The surface we are looking at belongs to 2-amino-4-hydroxy-6-hydroxymethyldihydropteridine diphosphokinase from Clostridia. It is a patch of helices, loops and a little strand, where charged side chains mix with nonpolar ones, and the binder modelled over it was a nanobody. Every structure here was computed, and every effect on binding was judged from how a prediction rated the interface, not from a measurement.

Here is the target: MSKSYLGLGTNIGDRIRYINEALKILNSNPNINITKKSKLYETKAWGYKEQADFLNMCIEIETSLNPYELLNACQGVEKDLNRERKIRWGPRTIDVDILFFNDIILQEENLEIPHPRIKERAFVLIPLIDLNDKLKIDNISINEYLKSLTTEEREEVKEFIGNEKSI

And here is the starting nanobody: QVQLQESGGGLVQPGGSLRLSCAASGTLASIKIVGWYRQAPGKERELVASIYSNGNTLYAESVEGRFTISRDNVKNTLYLQMNSLKPEDTAMYYCRDLSGSSWGQGTQVTVSS

Computed backbone of the complex, before any changes:
Amino acid sequence: MSKSYLGLGTNIGDRIRYINEALKILNSNPNINITKKSKLYETKAWGYKEQADFLNMCIEIETSLNPYELLNACQGVEKDLNRERKIRWGPRTIDVDILFFNDIILQEENLEIPHPRIKERAFVLIPLIDLNDKLKIDNISINEYLKSLTTEEREEVKEFIGNEKSI
Amino acid sequence: QVQLQESGGGLVQPGGSLRLSCAASGTLASIKIVGWYRQAPGKERELVASIYSNGNTLYAESVEGRFTISRDNVKNTLYLQMNSLKPEDTAMYYCRDLSGSSWGQGTQVTVSS
Repeated sequence: MSKSYLGLGTNIGDRIRYINEALKILNSNPNINITKKSKLYETKAWGYKEQADFLNMCIEIETSLNPYELLNACQGVEKDLNRERKIRWGPRTIDVDILFFNDIILQEENLEIPHPRIKERAFVLIPLIDLNDKLKIDNISINEYLKSLTTEEREEVKEFIGNEKSI
Repeated sequence: QVQLQESGGGLVQPGGSLRLSCAASGTLASIKIVGWYRQAPGKERELVASIYSNGNTLYAESVEGRFTISRDNVKNTLYLQMNSLKPEDTAMYYCRDLSGSSWGQGTQVTVSS
């Protein structure tokens, strides 16, 4: 069994429902066991002000899948939930990203682990710290990467206090 | 898509200094985190130093106090000033968008008497 960390994000439609559906699909896979869930966080949408704010969380899983099989599973969730096309513009319904897979470093054209954008994204770093504040990228802790962001970037990520009974 | 090209490597004696340069083909300021990695023979690549667009820097513990990363957004050039060089600093050095997926050719630094 391998340990992996996944990032989930959505900014369209019923955001809580999409996150819950993604978790259900992942947990229905007999080779995936969700072991920890972060809090939900909300971040203001970039670009157009009429877009909904992003909801993000991270999960810790145990899996018998290898990294590429896990990628396929994550892409499968995205396909299942993004099937309804939105008009011409706007982000996808949900993103499911592999952030870590054990302690491996993988740098392939279609899969990079640790995910290359963790270091610059407070909305990933903050929920990851909920799960495991000992995680490191390039032997530097994720806490250090978070501190290196601006105060504004850190403060834009706010804990989502909604109806949490379903998460 | 900003391409980055390393230069400035060479042979230097222990205790010496070198300055590596990384020329950007586009706008360096558009890269949120840019930095230097190194790889010694038979070892894994490791992050040496990085600089955020906000000016904040991160250094590997092994080089802190000896190396200085800087960027010149007007010249579109990233620098690594390496002082008090040790044999352990011998490696191929790469500059890179820390969120990017590709690696360049790098520039060799050899610290040897």

I'll number each chain sequentially, without an antibody scheme. Each mutant was made from the best design so far, the baseline, and compared with it.

We begin with L58I, in the binder's CDR2. The starting design could not be placed reliably on the target, so the leucine had no contacts to assign. The L58I mutant was predicted to bind much more strongly, and it became the baseline. Isoleucine lay against the target's I140, Y145 and S148. It branches closer to the backbone than leucine, and that shape probably suited this largely nonpolar spot.

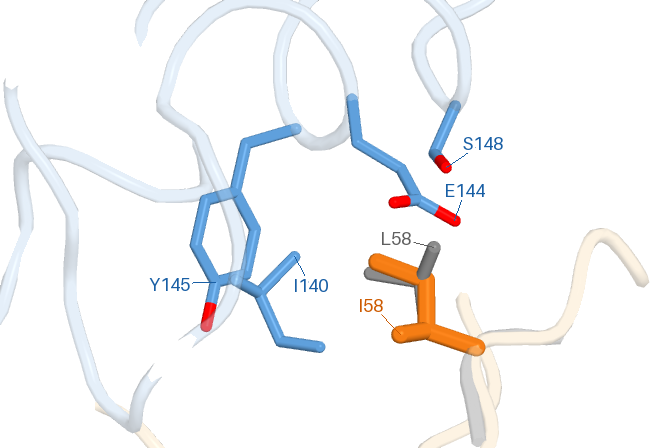
L58I is shown with the old side chain in gray, the new one in orange, and target residues I140, E144, Y145 and S148 in blue. Dashes in these pictures mark polar contacts in a single prediction; the text counts only contacts that most of the models share.

Next, I58L reversed that replacement, while S101F changed a CDR3 serine that grazed the target's E112. In this binder, the pair sharply reduced predicted binding, so the baseline stood. No dependable arrangement emerged. Restoring leucine was enough to explain that, which left the effect of S101F unknown.

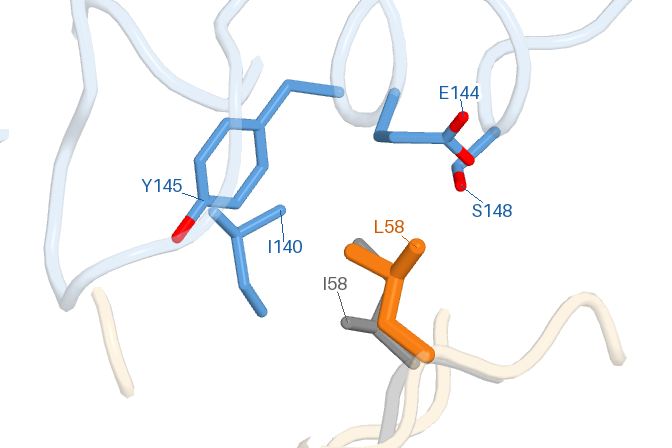
I58L is shown beside target residues I140, E144, Y145 and S148.

Y52I and N54T came together in CDR2. The tyrosine had hydrogen-bonded to the target's K119 backbone and rested on S148 and L149, while the asparagine had bonded to the S148 backbone and touched T150. As a variant of the baseline, this was a far weaker binder in the prediction, and it was dropped. Its position on the target became uncertain, perhaps because the shorter side chains could not reach those backbone groups.

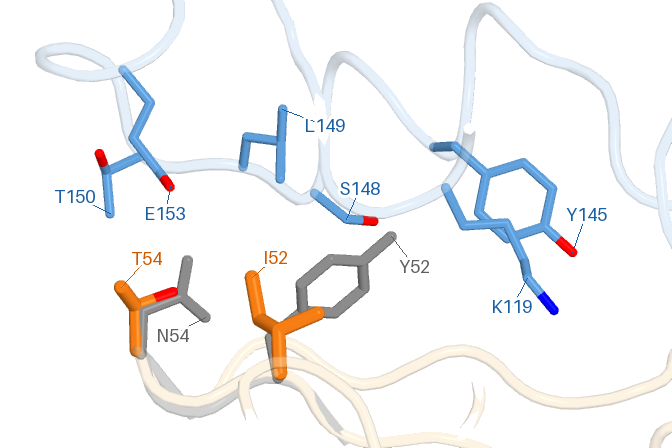
Y52I and N54T are laid onto the baseline's pose, near target residues K119, S148, L149 and T150.

N54L then changed only that asparagine, the partner of the target's S148 and T150. Had this replacement been made, binding would be expected to suffer badly, so N54 stayed. The complex could not be modelled with confidence. Leucine is about the size of asparagine but has no hydrogen-bonding side chain, which suggested that filling the space was not enough.

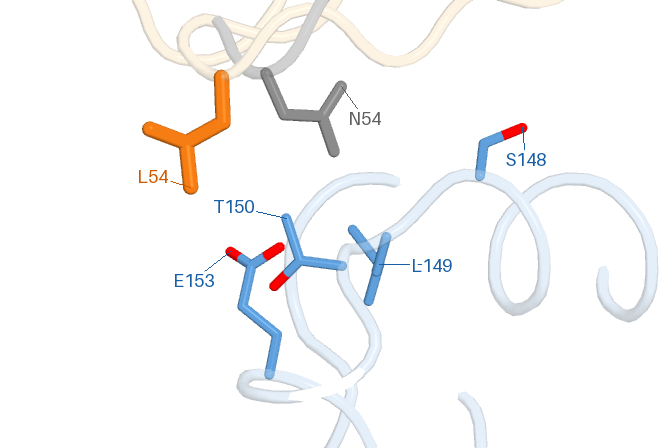
N54L is shown with target residues S148, L149, T150 and E153.

Over in CDR3, S99V replaced a serine that hydrogen-bonded to the target's E120. The computed consequence was that binding improved, and S99V joined L58I in the baseline. Valine gave up the bond and leaned on the target's R117. An exposed hydrogen bond competes with water, so a compact nonpolar contact, perhaps along arginine's carbon chain, may have been worth more.

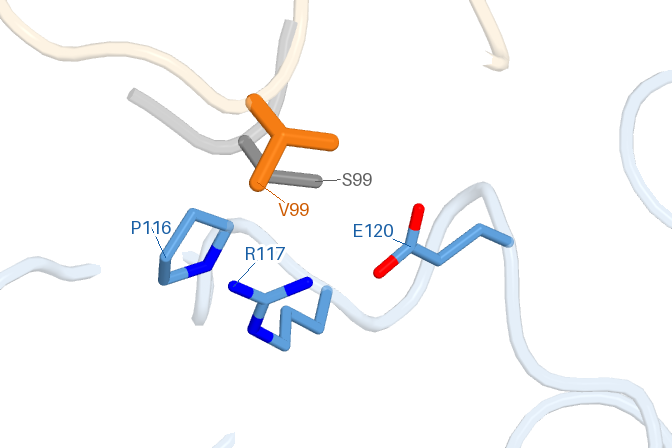
S99V is shown with target residues P116, R117 and E120.

The next mutant combined K32S in CDR1 with N56I in CDR2. The lysine had lain against the target's E120, bonded to its backbone and formed a salt bridge with E153. The asparagine had touched the target's S148 and bonded to its backbone. With both introduced, the predicted verdict was severe impairment, and neither was kept. There was no trustworthy pose to inspect. Lost polar interactions were a plausible cause, though the two replacements could not be separated.

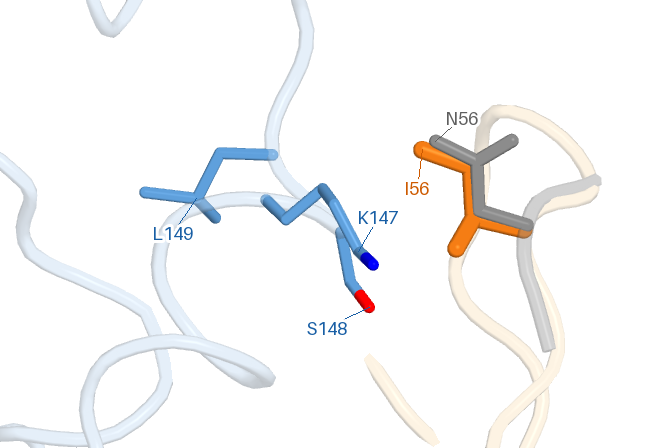
N56I is laid onto the baseline's pose, beside target residues K147, S148 and L149.

L98W changed a CDR3 leucine whose own backbone hydrogen-bonded to the target's K119. This mutant was predicted to bind much less strongly and was set aside. Tryptophan lay against the target's R117 and E120, and the binder's Y37 gained a hydrogen bond to K119, but the original backbone bond disappeared. The bulky ring may have shifted the loop, at a cost the new contacts could not repay.

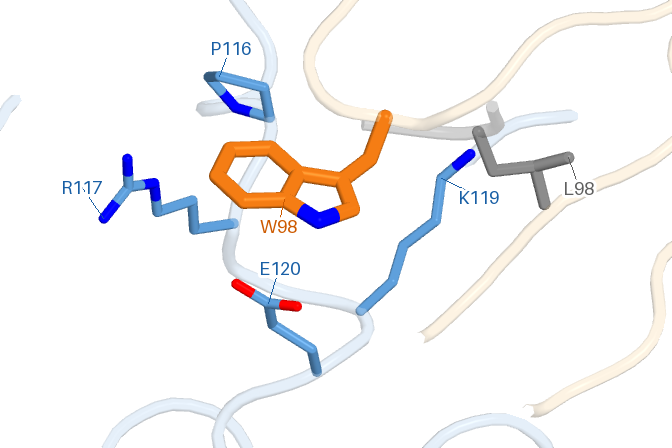
L98W is shown with target residues P116, R117, K119 and E120.

One position along, V99F replaced the valine resting on the target's R117. In this binder, V99F greatly reduced modelled binding, and valine stayed. The nanobody no longer had a well-defined placement. Taken with S99V, this suggested room for a small nonpolar group but not for an aromatic ring.

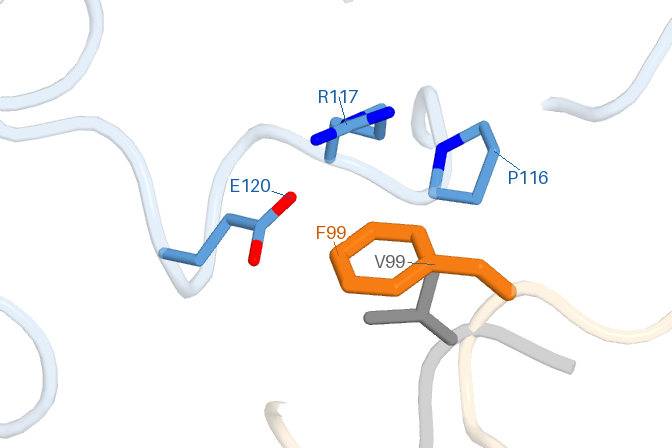
V99F is shown near target residues P116, R117 and E120.

Back in CDR2, I58S changed the isoleucine, which by then touched the target's I140, E144, Y145 and S148. Relative to the baseline, it was computed to be a far weaker binder, and it was discarded. No reliable complex emerged. Serine is small and polar, so it probably left the target's I140 and Y145 without a nonpolar partner.

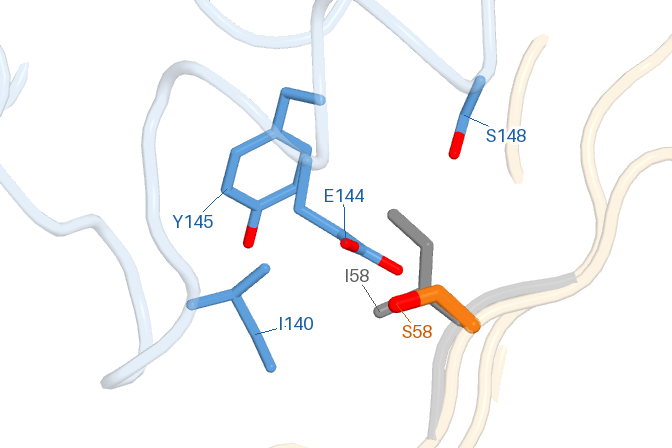
I58S is laid onto the baseline's pose, among target residues I140, E144, Y145 and S148.

Y52N and N56Q then altered the binder residues that bonded to the target's backbone at K119 and S148, respectively. Had this pair been made, binding would be expected to be heavily compromised, so the baseline was unchanged. The pose was too uncertain to read. Asparagine lacks the ring that covered the target's S148 and L149, and glutamine carries its amide farther out, so either might have spoiled the fit.

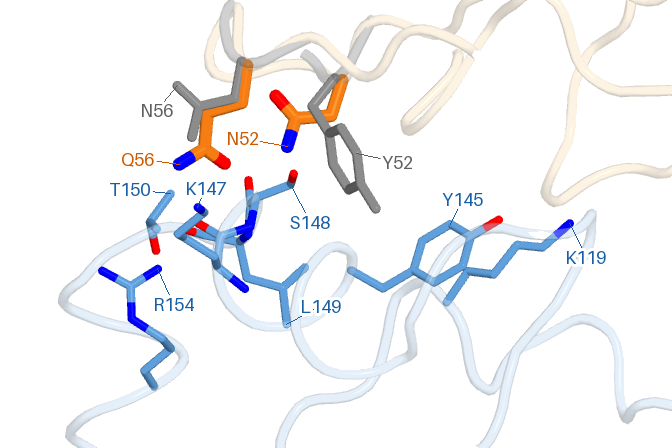
Y52N and N56Q are laid onto the baseline's pose, near target residues K119, K147, S148 and L149.

N54D put an acid in place of the binder's amide that bonded to the target's S148 backbone and touched T150. The predicted consequence was that binding worsened, though less than with leucine, and N54 was retained. Aspartate still touched T150, and the binder's V99 gained contact with the target's E120, but the backbone bond was gone. A charged aspartate cannot donate a hydrogen bond to a carbonyl, which was probably asparagine's job.

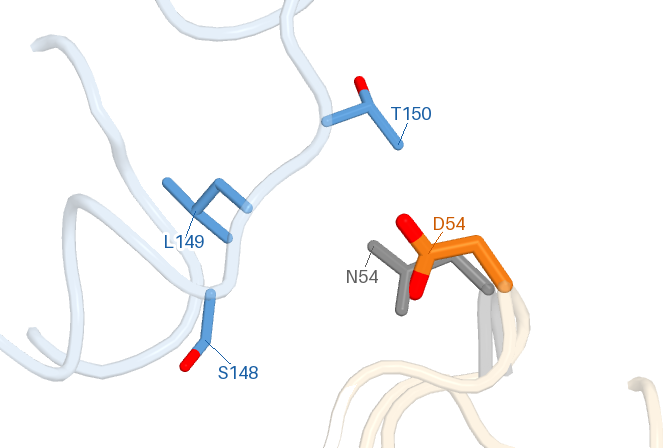
N54D is shown with target residues S148, L149 and T150.

Then came I33L in CDR1 with L98A in CDR3. The isoleucine had rested on the target's K119 and E120, and the backbone of the binder's L98 had bonded to K119. With these introduced, the computed verdict was improvement, and both entered the baseline. The new leucine kept only the K119 contact, while alanine just brushed the target's P116, K119 and E120. The binder's D97 also ended up near the similarly charged E120. These contacts did not explain the gain, and neither replacement could be credited alone.

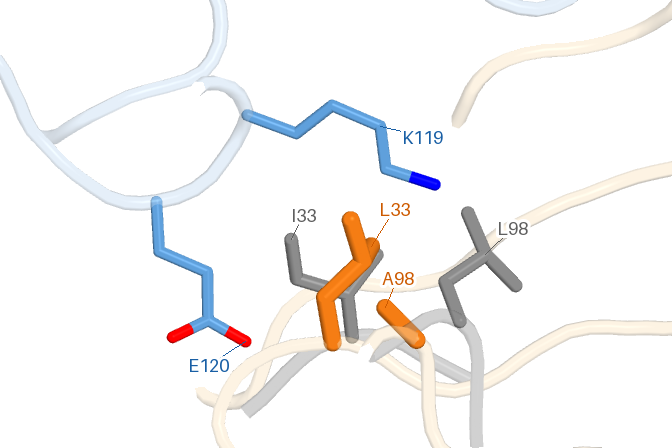
I33L and L98A are shown with target residues K119 and E120.

N56M replaced the CDR2 asparagine that sat against the target's S148 and bonded to its backbone. The mutant was predicted to bind far less strongly and was not carried forward. Methionine still touched S148 but made no hydrogen bond. Because this position had now changed alone, the result pointed to that bond as the likely reason asparagine was preferred.

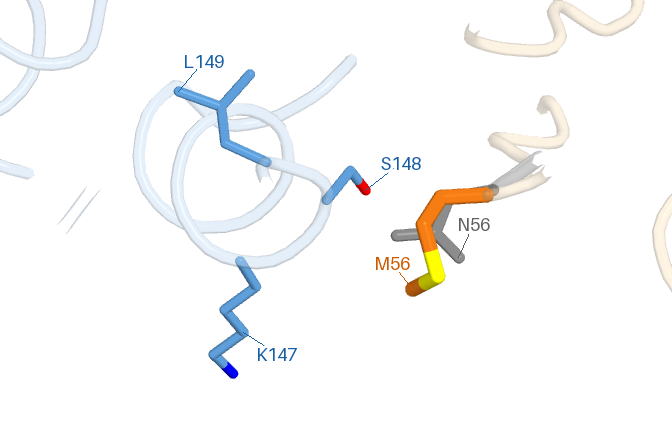
N56M is shown beside target residues K147, S148 and L149.

Y52F removed just the hydroxyl from the binder's tyrosine, which bonded to the target's K119 backbone and covered S148 and L149. In this binder, that cut predicted binding sharply, so tyrosine stayed. The ring kept its contacts, but the hydrogen bond vanished. Elsewhere, the binder's I58 regained the target's E144, and the binder's D97 was no longer close to the target's E120. Neither shift compensated, which suggested that the hydroxyl mattered a great deal.

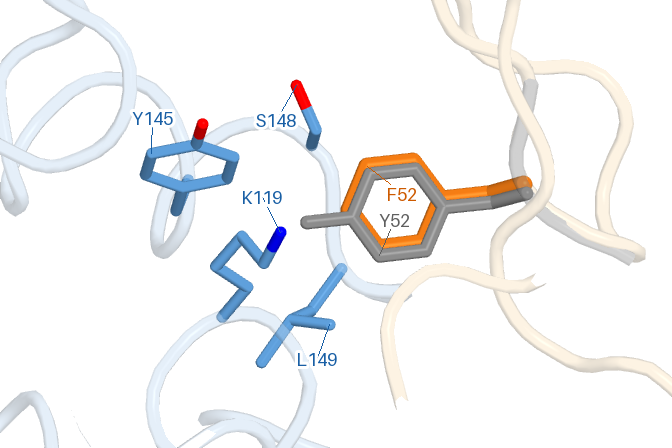
Y52F is shown with target residues K119, Y145, S148 and L149.

Y52L exchanged that same tyrosine, with its backbone bond and ring contacts, for an aliphatic side chain. As a variant of the baseline, it was a much weaker binder by prediction and was dropped. It could not be positioned with any certainty, plausibly because both hydroxyl and ring were missing.

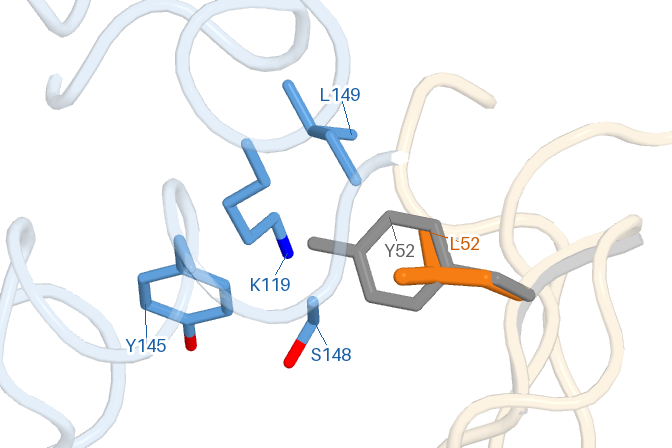
Y52L is laid onto the baseline's pose, near target residues K119, Y145, S148 and L149.

The best design overall therefore carried I33L, L58I, L98A and S99V. It had a confidently modelled interface and was predicted to bind far better than the start.

Here is its sequence: QVQLQESGGGLVQPGGSLRLSCAASGTLASIKLVGWYRQAPGKERELVASIYSNGNTIYAESVEGRFTISRDNVKNTLYLQMNSLKPEDTAMYYCRDAVGSSWGQGTQVTVSS

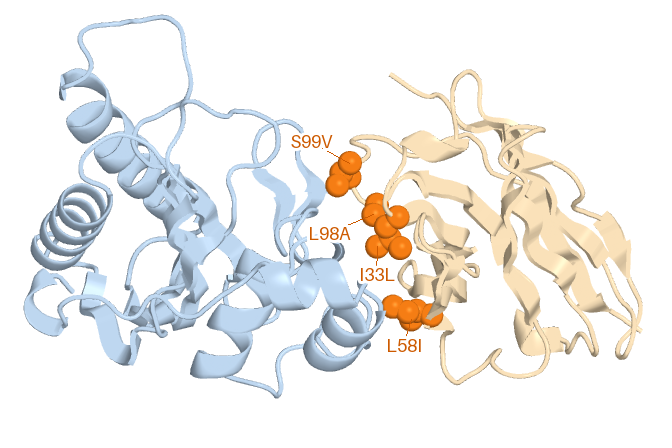
The whole final complex is shown with the target in pale blue, the binder in pale orange, and side chains that differ from the start as orange spheres.

So what did this target want? Above all, the predictions favored a CDR2 that hydrogen-bonded to the target's backbone, with Y52 reaching K119, and N54 and N56 reaching S148. They also favored isoleucine at binder position 58, against the target's I140 and Y145. In CDR3 they preferred a compact valine at 99, beside the target's P116 and R117, and alanine at 98 when paired with leucine at CDR1 position 33.

The binder's K32 formed a salt bridge with the target's E153, but was never changed alone. Other contacts went untested: the binder's R96 paired with the target's E112, and its framework contributed Y37 bonding to D138, L47 resting on D138 and I140, and W103 bonding to Q107.

The predictions argued against large aromatics at binder positions 98 and 99, leucine or serine at 58, and giving up the hydrogen bonds at 52, 54 and 56. On this surface, even replacements that looked conservative, such as tyrosine to phenylalanine or isoleucine to leucine, carried a large predicted cost.